Q: The target is a 4'-phosphopantetheinyl transferase superfamily protein from Corynebacterium sanguinis.

Target sequence: MFSPPSGHHGAQLGVLVGCDVVFVPEVARAHARFGSNYLRRVFHMDGADDEAAVTPESLAGRFAAIEAVGKLLDARSYDLSFRDIVVRPSATGRPEVHLSAGAEERFRSLGAQSLDVSISHDGHFAFAVAVAAVRWDQSSSAGAVQGGGV

Starting minibinder: DDDEEAREKFREILDEFLEKAEEKIDDSLFTSLAFKLLKLEDEMSPGATEQVEELLEALHEFFADGDYGKEDILDKAREVRDQ

Predicted complex (target, then binder):
């Protein structure tokens, strides 16, 4: 699959990472104050979601995951918002990440091939790490790992 | 009096918000403002929260519609700073 340094434009593999830490009570307060608008804007929850999905810990974990993916994509520089990154629980317990067309385009422009997110809670904090595998042998990947400088 | 310290904190929150908004406006900026205002509101007496409530109401509109409420928040923050 990959090749050693050769004359075929050298296939290279890399990793993009984003992470975030969230204070659970902050998300709980925002949910209590802003209600369904906050859930809809930030989490894409339209009222059909299970009660377990709206616990303070669960929401804070999702918020941390959204922020982690946003950092991985450099969302601020590309006018991406909370509505472009959706994190939902799956049947296996692993988070699922769904990107809008615009976020998907940004993801592919980085040469990214896969995206995974891990969420954990510890006391009053939720933590998330987002990881993407990157491949540069297709000229669509432009310095995402080696550039670092943004 | 009891709320004067809270009003000072309110101005500090808005000054920081406006400074960051001059660099770049994004959803995280307004969410951070919401978190700080909600924390401040927990420390204030109910009668002293009117300006904070106005900003929280504008933030409510921002969460409902990203174009609405944003300018109200910026305008109110500038108004408090300029006095």
């Amino acid at each position: 699959m990959f090749s050693p340094p050769s004359g075929h434009h050298g296939a290279q593999l890399g990793v993009l990472v984003g992470c975030d830490v969230v204070f659970v009570p902050e998300v709980a307060r925002a949910h209590a104050r802003f209600g369904s608008n906050y859930l809809r804007r930030v989490f894409h929850m339209d009222g059909a979601d299970d009660e377990a999905a709206v616990t303070p810990e669960s929401l804070a974990g999702r918020f941390a995951a959204i922020e982690a993916v946003g950092k991985l994509l450099d969302a601020r520089s590309y006018d991406l918002s909370f509505r472009d990154i959706v994190v939902r629980p799956s049947a296996t317990g692993r988070p699922e990440v769904h990107l809008s067309a615009g976020a998907e385009e940004r993801f592919r422009s980085l040469g990214a091939q896969s995206l995974d997110v891990s969420i954990s809670h510890d006391g009053h904090f939720a933590f998330a790490v987002a990881v993407a595998a990157v491949r540069w042998d297709q000229s669509s990947s432009a310095g995402a790992v080696q550039g670092g400088g943004v | 009096d009891d709320d004067e310290e809270a009003r000072e904190k309110f101005r500090e929150i808005l000054d920081e918000f406006l400074e960051k908004a001059e660099e770049k406006i994004d959803d995280s900026l307004f969410t951070s403002l919401a978190f700080k205002l909600l924390k401040l509101e927990d420390e204030m007496s109910p009668g002293a929260t009117e300006q904070v409530e106005e900003l929280l109401e504008a933030l409510h509109e921002f969460f409902a519609d990203g174009d609405y409420g944003k300018e109200d928040i910026l305008d109110k923050a500038r108004e408090v700073r300029d006095q």

A: Every structure and binding outcome here is predicted by computation, and none is measured.

Q: The first round makes the binder substitutions Phe35Asp/Ala64His. Phe35 rests against the target's Glu26, Val27, Ala30 and Phe63, and Ala64 against its Asn37. What happens?

A: The variant comes out far behind the starting design in the prediction, with no reliable placement on the target. Aspartate may be a poor fit for a largely nonpolar patch bordered by an acid, though the bulkier histidine could also be responsible.

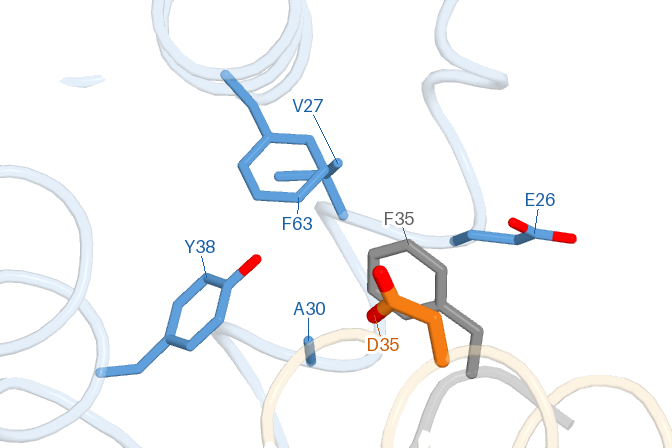
Phe35Asp near the target's Glu26, Val27, Ala30 and Phe63, with the old side chain gray, the new one orange and target residues blue. In every panel, a dashed line is a polar contact in that particular model; the discussion ignores those that don't recur across predictions.

Q: What about His60Asp/Phe62Trp? His60 touches the target's Phe34, while Phe62 lies against its Arg41 and hydrogen-bonds to it through the backbone.

A: This pair comes out ahead in the prediction and becomes the working design. Asp60 stays against Phe34 and adds a salt bridge to the target's Arg33, and Trp62 keeps the Arg41 contacts. The binder's Thr31 slips off the target's Phe63. The new charge pair may help, as may a broader ring against arginine.

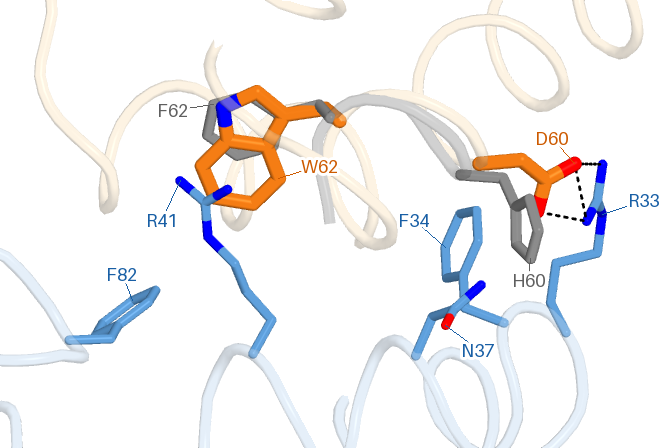
His60Asp/Phe62Trp with the target's Arg33, Phe34 and Arg41.

Q: Next is Asp27Ser/Leu56Asp. Asp27 forms a salt bridge with the target's Arg41, touches its Ser81 and Phe82, and hydrogen-bonds to the Phe82 backbone. Leu56 only grazes the target's Arg33 and Phe34.

A: The prediction puts this far behind the working design and finds no dependable pose. Serine cannot supply the charge that pairs with Arg41, a likely cost, and replacing leucine with an acid may also unsettle the binder's third helix.

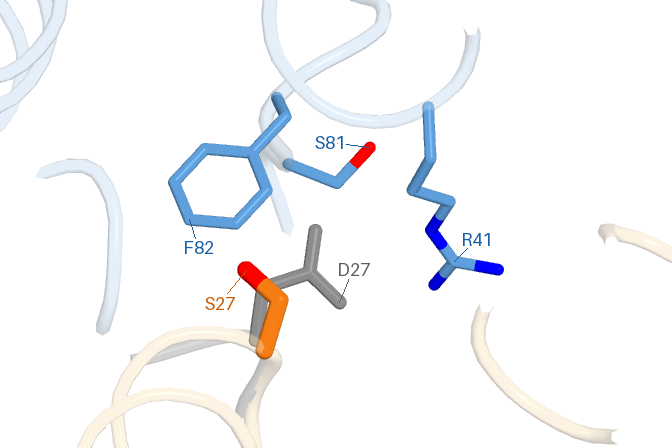
Asp27Ser overlaid on the working design's pose, beside the target's Arg41, Ser81 and Phe82.

Q: How does Trp62Asp/Phe63Leu fare? Trp62 lies on the target's Arg41, and the binder's Phe63 nestles among the target's Phe34, Asn37, Tyr38 and Arg41.

A: It comes out behind in the prediction. Asp62 makes a salt bridge to Arg41, and the binder's Glu57 gains one to the target's Arg33, but Leu63 does not reach Tyr38. The added charge pairs apparently cannot make up for the lost aromatic packing.

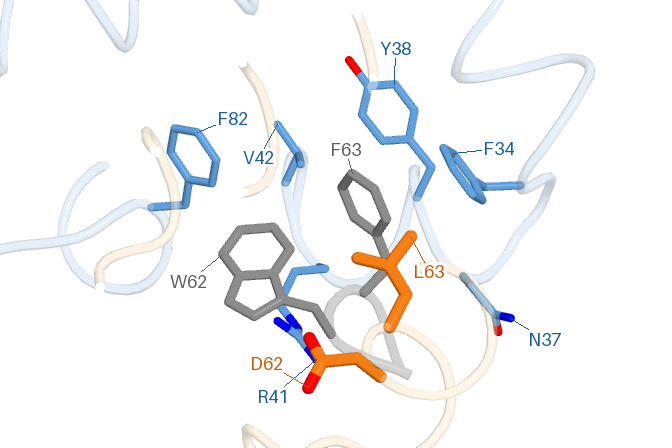
Trp62Asp/Phe63Leu with the target's Phe34, Asn37, Tyr38 and Arg41.

Q: And Lys39Gly/Asp60Glu? Lys39 hardly touches the target's Arg29, while Asp60 pairs with its Arg33 and contacts its Phe34.

A: The two designs come out about level in the prediction, so the working design stays. Glu60 makes the same contacts as aspartate, and Gly39 remains marginal. Either length of acid seems able to serve Arg33.

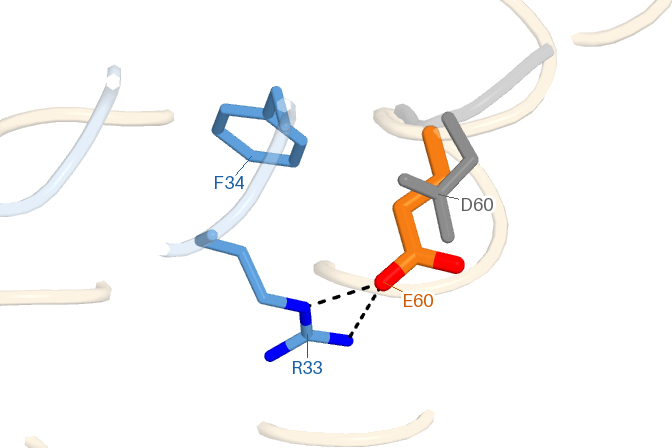
Asp60Glu beside the target's Arg33 and Phe34.

Q: In Glu53Arg/Glu57Gly, Glu53 starts with a salt bridge to the target's Arg33, which Glu57 merely brushes. What follows?

A: There is little change in the prediction, and neither substitution is kept. Arg53 finds no stable partner on the target, and Gly57 stays peripheral. The Glu53 bridge looks dispensable, perhaps because the binder's Asp60 still pairs with Arg33.

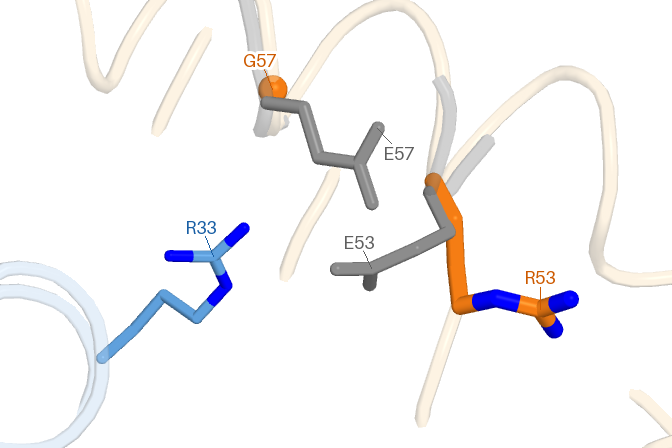
Glu53Arg/Glu57Gly near the target's Arg33.

Q: Take Lys24Asn/Asp60Pro. Lys24, in a binder loop, lies against the target's Arg76 and hydrogen-bonds to its backbone. Asp60 contacts the target's Arg33 and Phe34.

A: In the prediction, this comes out far behind. Asn24 keeps the hydrogen bond but loses the packing, and Pro60 touches only Phe34. Arg33 also loses the binder's Glu53, though it picks up Glu41. Proline removes a charge and lacks the backbone NH that a helix uses, so it plausibly contributes to the drop.

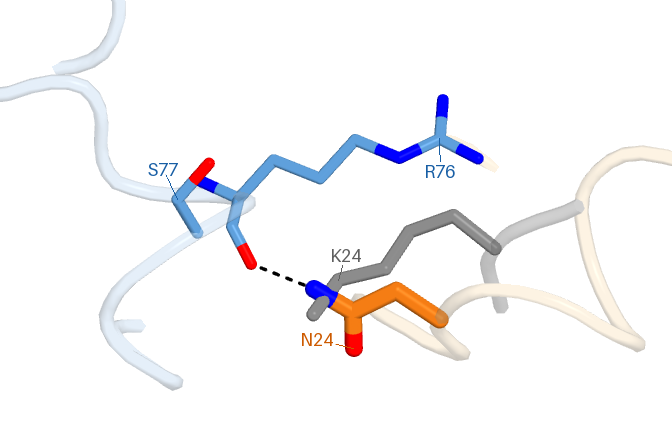
Lys24Asn beside the target's Arg76 and Ser77.

Q: What of Asp42Glu/Phe63Gly? Asp42 scarcely reaches the target's Arg29, and the binder's Phe63 sits among the target's Phe34, Asn37, Tyr38 and Arg41.

A: Here the variant comes out behind by a wide predicted margin. Glu42 gains a salt bridge to Arg29, but Gly63 makes only glancing contact, and the binder's Trp62 loses its backbone hydrogen bond to Arg41. Emptying the pocket probably outweighs the new bridge.

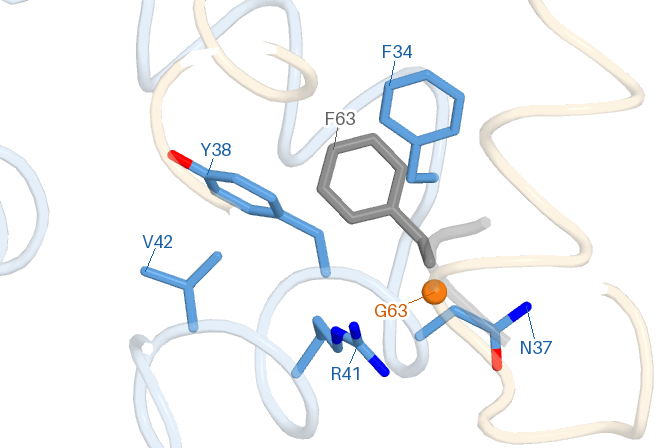
Phe63Gly among the target's Phe34, Asn37, Tyr38 and Arg41.

Q: Then comes Asp26Thr/Ser28Arg. Asp26 lies against the target's Arg76 in a salt bridge, and Ser28 hydrogen-bonds to the target's Glu67.

A: It comes out roughly even in the prediction and is not carried forward. Thr26 has no lasting target contact. Arg28 forms a salt bridge with Glu67, lies against the target's Phe82 and hydrogen-bonds to its Leu80 backbone. A gain at one position may be cancelling a loss at the other.

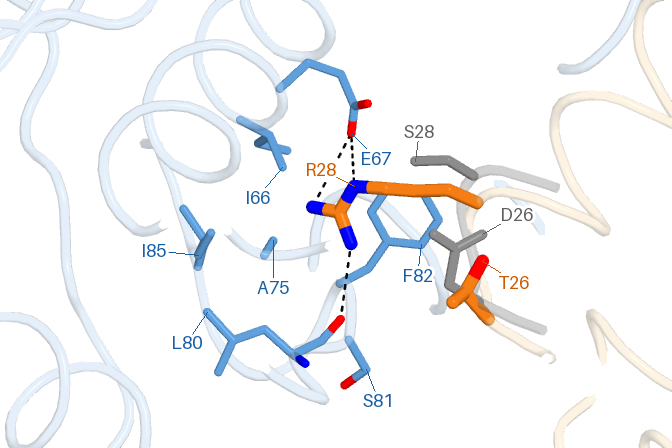
Asp26Thr/Ser28Arg with the target's Glu67, Leu80 and Phe82.

Q: How about Asp26Glu/Asp27Glu? Asp26 pairs with the target's Arg76, and Asp27 with its Arg41 while also contacting its Ser81 and Phe82.

A: Neither design comes out ahead in the prediction, and the aspartates stay. The glutamates reproduce their contacts, suggesting that the flexible target arginines can accommodate a longer acid.

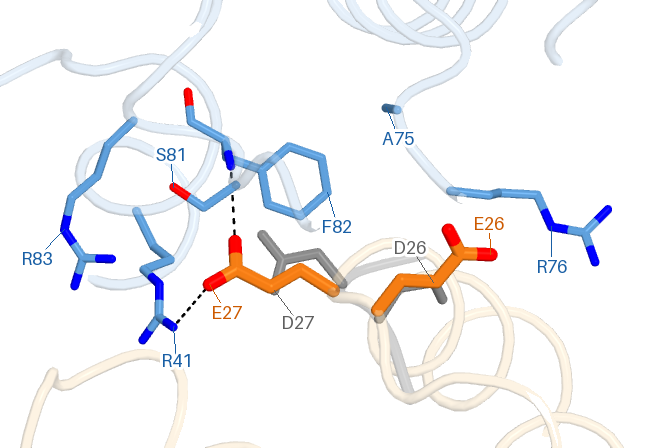
Asp26Glu/Asp27Glu with the target's Arg41, Arg76, Ser81 and Phe82.

Q: The next round is Thr31Ile/Phe63Asp. Thr31 touches the target's Phe82, and the binder's Phe63 occupies the pocket beside the target's Phe34 and Tyr38.

A: This lands far behind in the prediction, without a trustworthy pose. Burying a charge between aromatic rings is probably costly, even with the target's Arg41 nearby. The effect of isoleucine cannot be separated out.

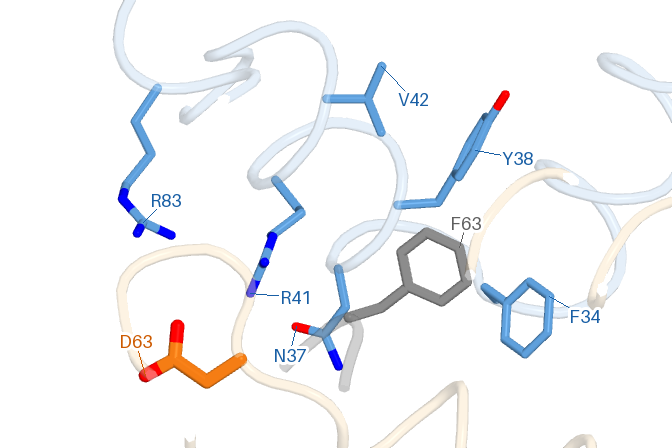
Phe63Asp overlaid on the working design's pose, among the target's Phe34, Tyr38 and Arg41.

Q: And Ala34Lys/Phe63Met? The binder's Ala34 and Phe63 both rest on the target's Phe34, with Phe63 also reaching its Asn37, Tyr38 and Arg41.

A: The pair comes out far behind, and the prediction cannot settle on a binding position. A long, charged lysine may not fit where alanine does, and methionine, although nonpolar, lacks a flat ring. Either could be the cause.

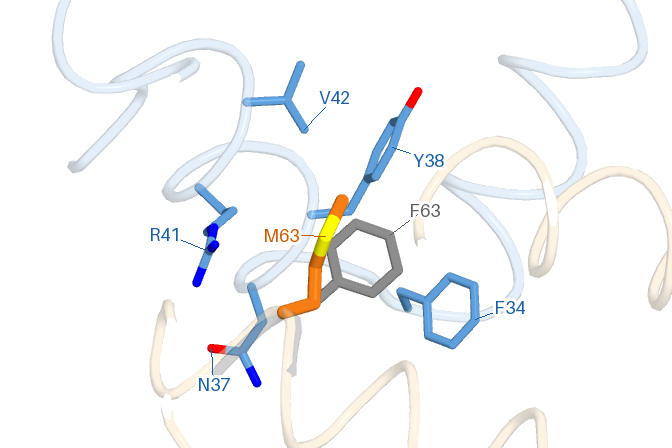
Phe63Met overlaid on the working design's pose, near the target's Phe34, Asn37, Tyr38 and Arg41.

Q: What does Leu56Arg/Asp60Ser do? Leu56 skims the target's Arg33 and Phe34, while Asp60 bridges to the first and rests on the second.

A: The prediction has it coming out behind. Ser60 keeps only the Phe34 contact, Arg56 brings a positive charge close to Arg33, and the binder's Glu53 loses its bridge there. Exchanging attraction for repulsion is the likely cost.

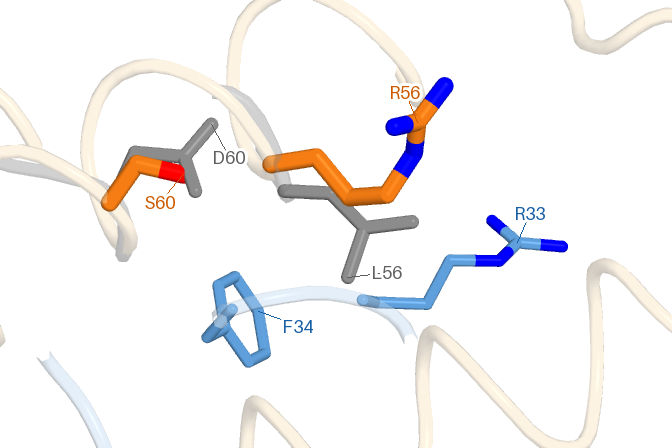
Leu56Arg/Asp60Ser beside the target's Arg33 and Phe34.

Q: Consider Ser28Arg/Thr31Val. Ser28 hydrogen-bonds to the target's Glu67, and Thr31 touches its Phe82.

A: Together they come out ahead in the prediction, giving a new working design that retains Asp60 and Trp62. Arg28 again engages the target's Glu67, Phe82 and Leu80 backbone. Val31 contacts the target's Phe63 as well as Phe82, and the binder's Lys20 gains a backbone hydrogen bond to the target's Arg76. Valine trades threonine's hydroxyl for a methyl, which should suit those rings. Unlike the earlier Arg28 variant, this one also keeps the binder's Asp26, so valine cannot take sole credit.

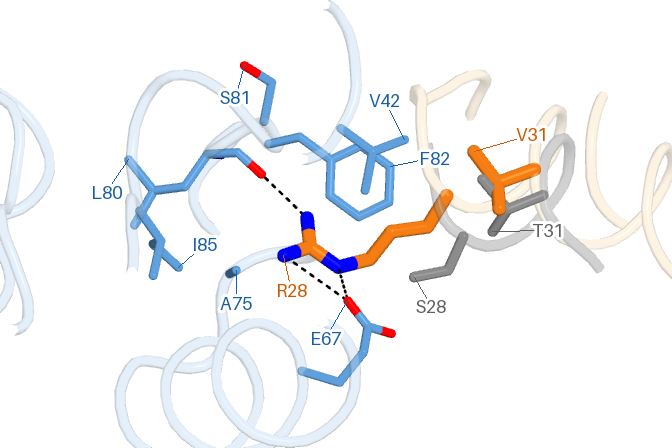
Ser28Arg/Thr31Val with the target's Glu67, Leu80 and Phe82.

Q: What about Leu59Ile/Phe63Gly? Leu59 lies on the target's Phe34, and the binder's Phe63 on its Phe34, Asn37, Tyr38 and Arg41.

A: That comes out a long way behind in the prediction. Ile59 still touches Phe34, but Gly63 offers only a backbone hydrogen bond to the target's Arg40, and the binder loses some contact with the target's Arg76 and Val27. With glycine faring poorly beside different partners, the missing ring is the likeliest explanation.

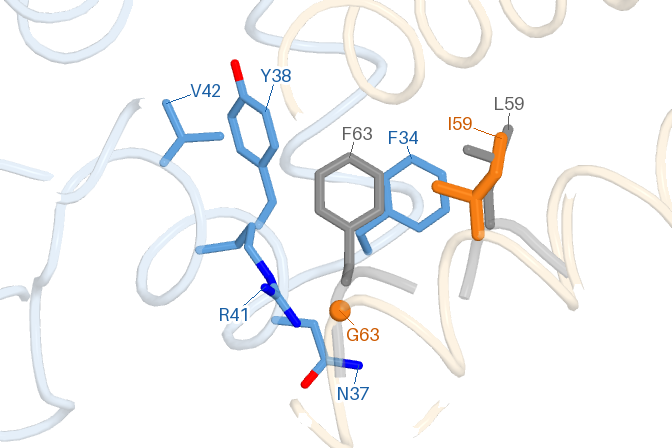
Leu59Ile/Phe63Gly with the target's Phe34, Asn37, Tyr38 and Arg41.

Q: Now Asp27Val/Phe35Tyr. Asp27 pairs with the target's Arg41 and touches its Phe82, while Phe35 covers the target's Glu26, Val27, Ala30 and Phe63.

A: Against the working design, it comes out behind in the prediction. The binder's Val27 keeps only the Phe82 contact. Tyr35 hydrogen-bonds to the target's Tyr38 but leaves the target's Val27, and contacts with its Arg76 thin out. Losing the Arg41 bridge is a plausible cause, consistent with the earlier serine and glutamate variants, though tyrosine may contribute.

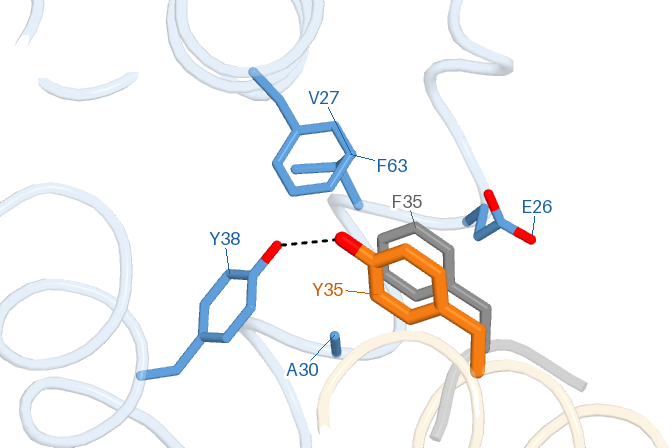
Phe35Tyr among the target's Glu26, Val27, Ala30, Tyr38 and Phe63.

Q: And Phe35Ala/Ala64Val? Phe35 covers that same patch, and Ala64 now barely reaches the target's Asn37.

A: It comes out about level in the prediction, leaving the working design unchanged. Ala35 touches only the target's Glu26. Val64 makes a backbone hydrogen bond to the target's Arg40, and the binder's Asp42 pairs with its Arg29. These may compensate, but the contacts do not clearly explain why losing so much packing costs so little.

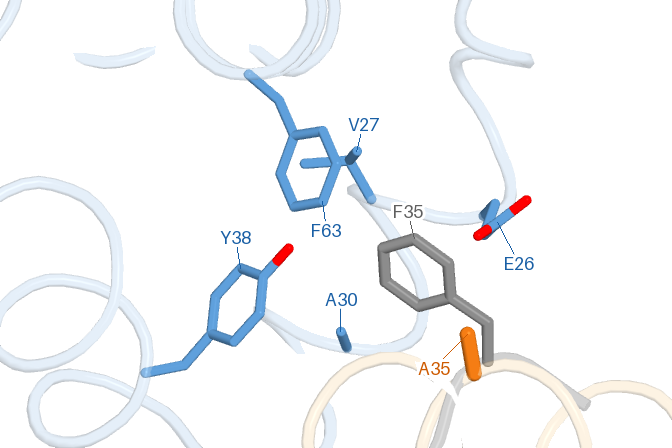
Phe35Ala near the target's Glu26, Val27, Ala30 and Phe63.

Q: Which design is best overall?

A: The one carrying Ser28Arg/Thr31Val/His60Asp/Phe62Trp. It comes out far ahead of the starting design in the prediction, and its interface is modelled with confidence.

Its sequence is: DDDEEAREKFREILDEFLEKAEEKIDDRLFVSLAFKLLKLEDEMSPGATEQVEELLEALDEWFADGDYGKEDILDKAREVRDQ

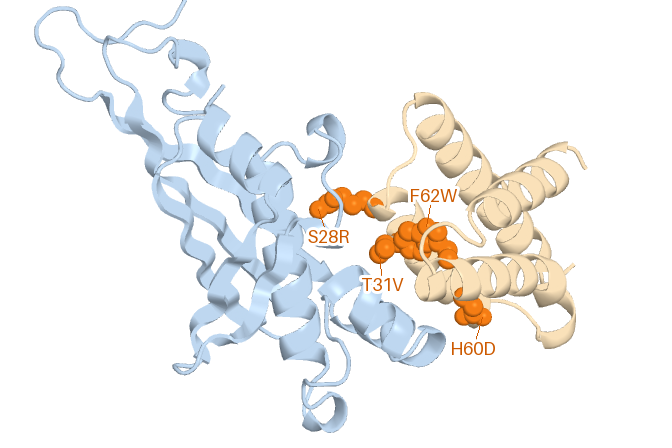
The whole final complex, with the target pale blue, the binder pale orange and side chains that differ from the start as orange spheres.

Q: What does this target want from a binder?

A: The predictions favor phenylalanine at binder position 63, among the target's Phe34, Asn37, Tyr38 and Arg41. Every variant replacing it falls behind, although each carries another substitution too. They also favor aspartate or glutamate at binder positions 27 and 60, facing the target's Arg41 and Arg33.

The best design adds Arg28 toward the target's Glu67, a small nonpolar Val31 against the target's Phe63 and Phe82, and an aromatic Trp62 over its Arg41. It keeps the binder's Lys24 and Asp26 beside the target's Arg76. Binder positions 39, 53 and 57 appear forgiving, and position 35 can shrink to alanine, at least alongside Val64.

The predictions argue against putting a charge on the nonpolar contacts at binder positions 34, 35 and 63, a positive side chain right beside the target's Arg33, or proline at binder position 60. They give no support to trading the ring at binder position 63 for extra salt bridges.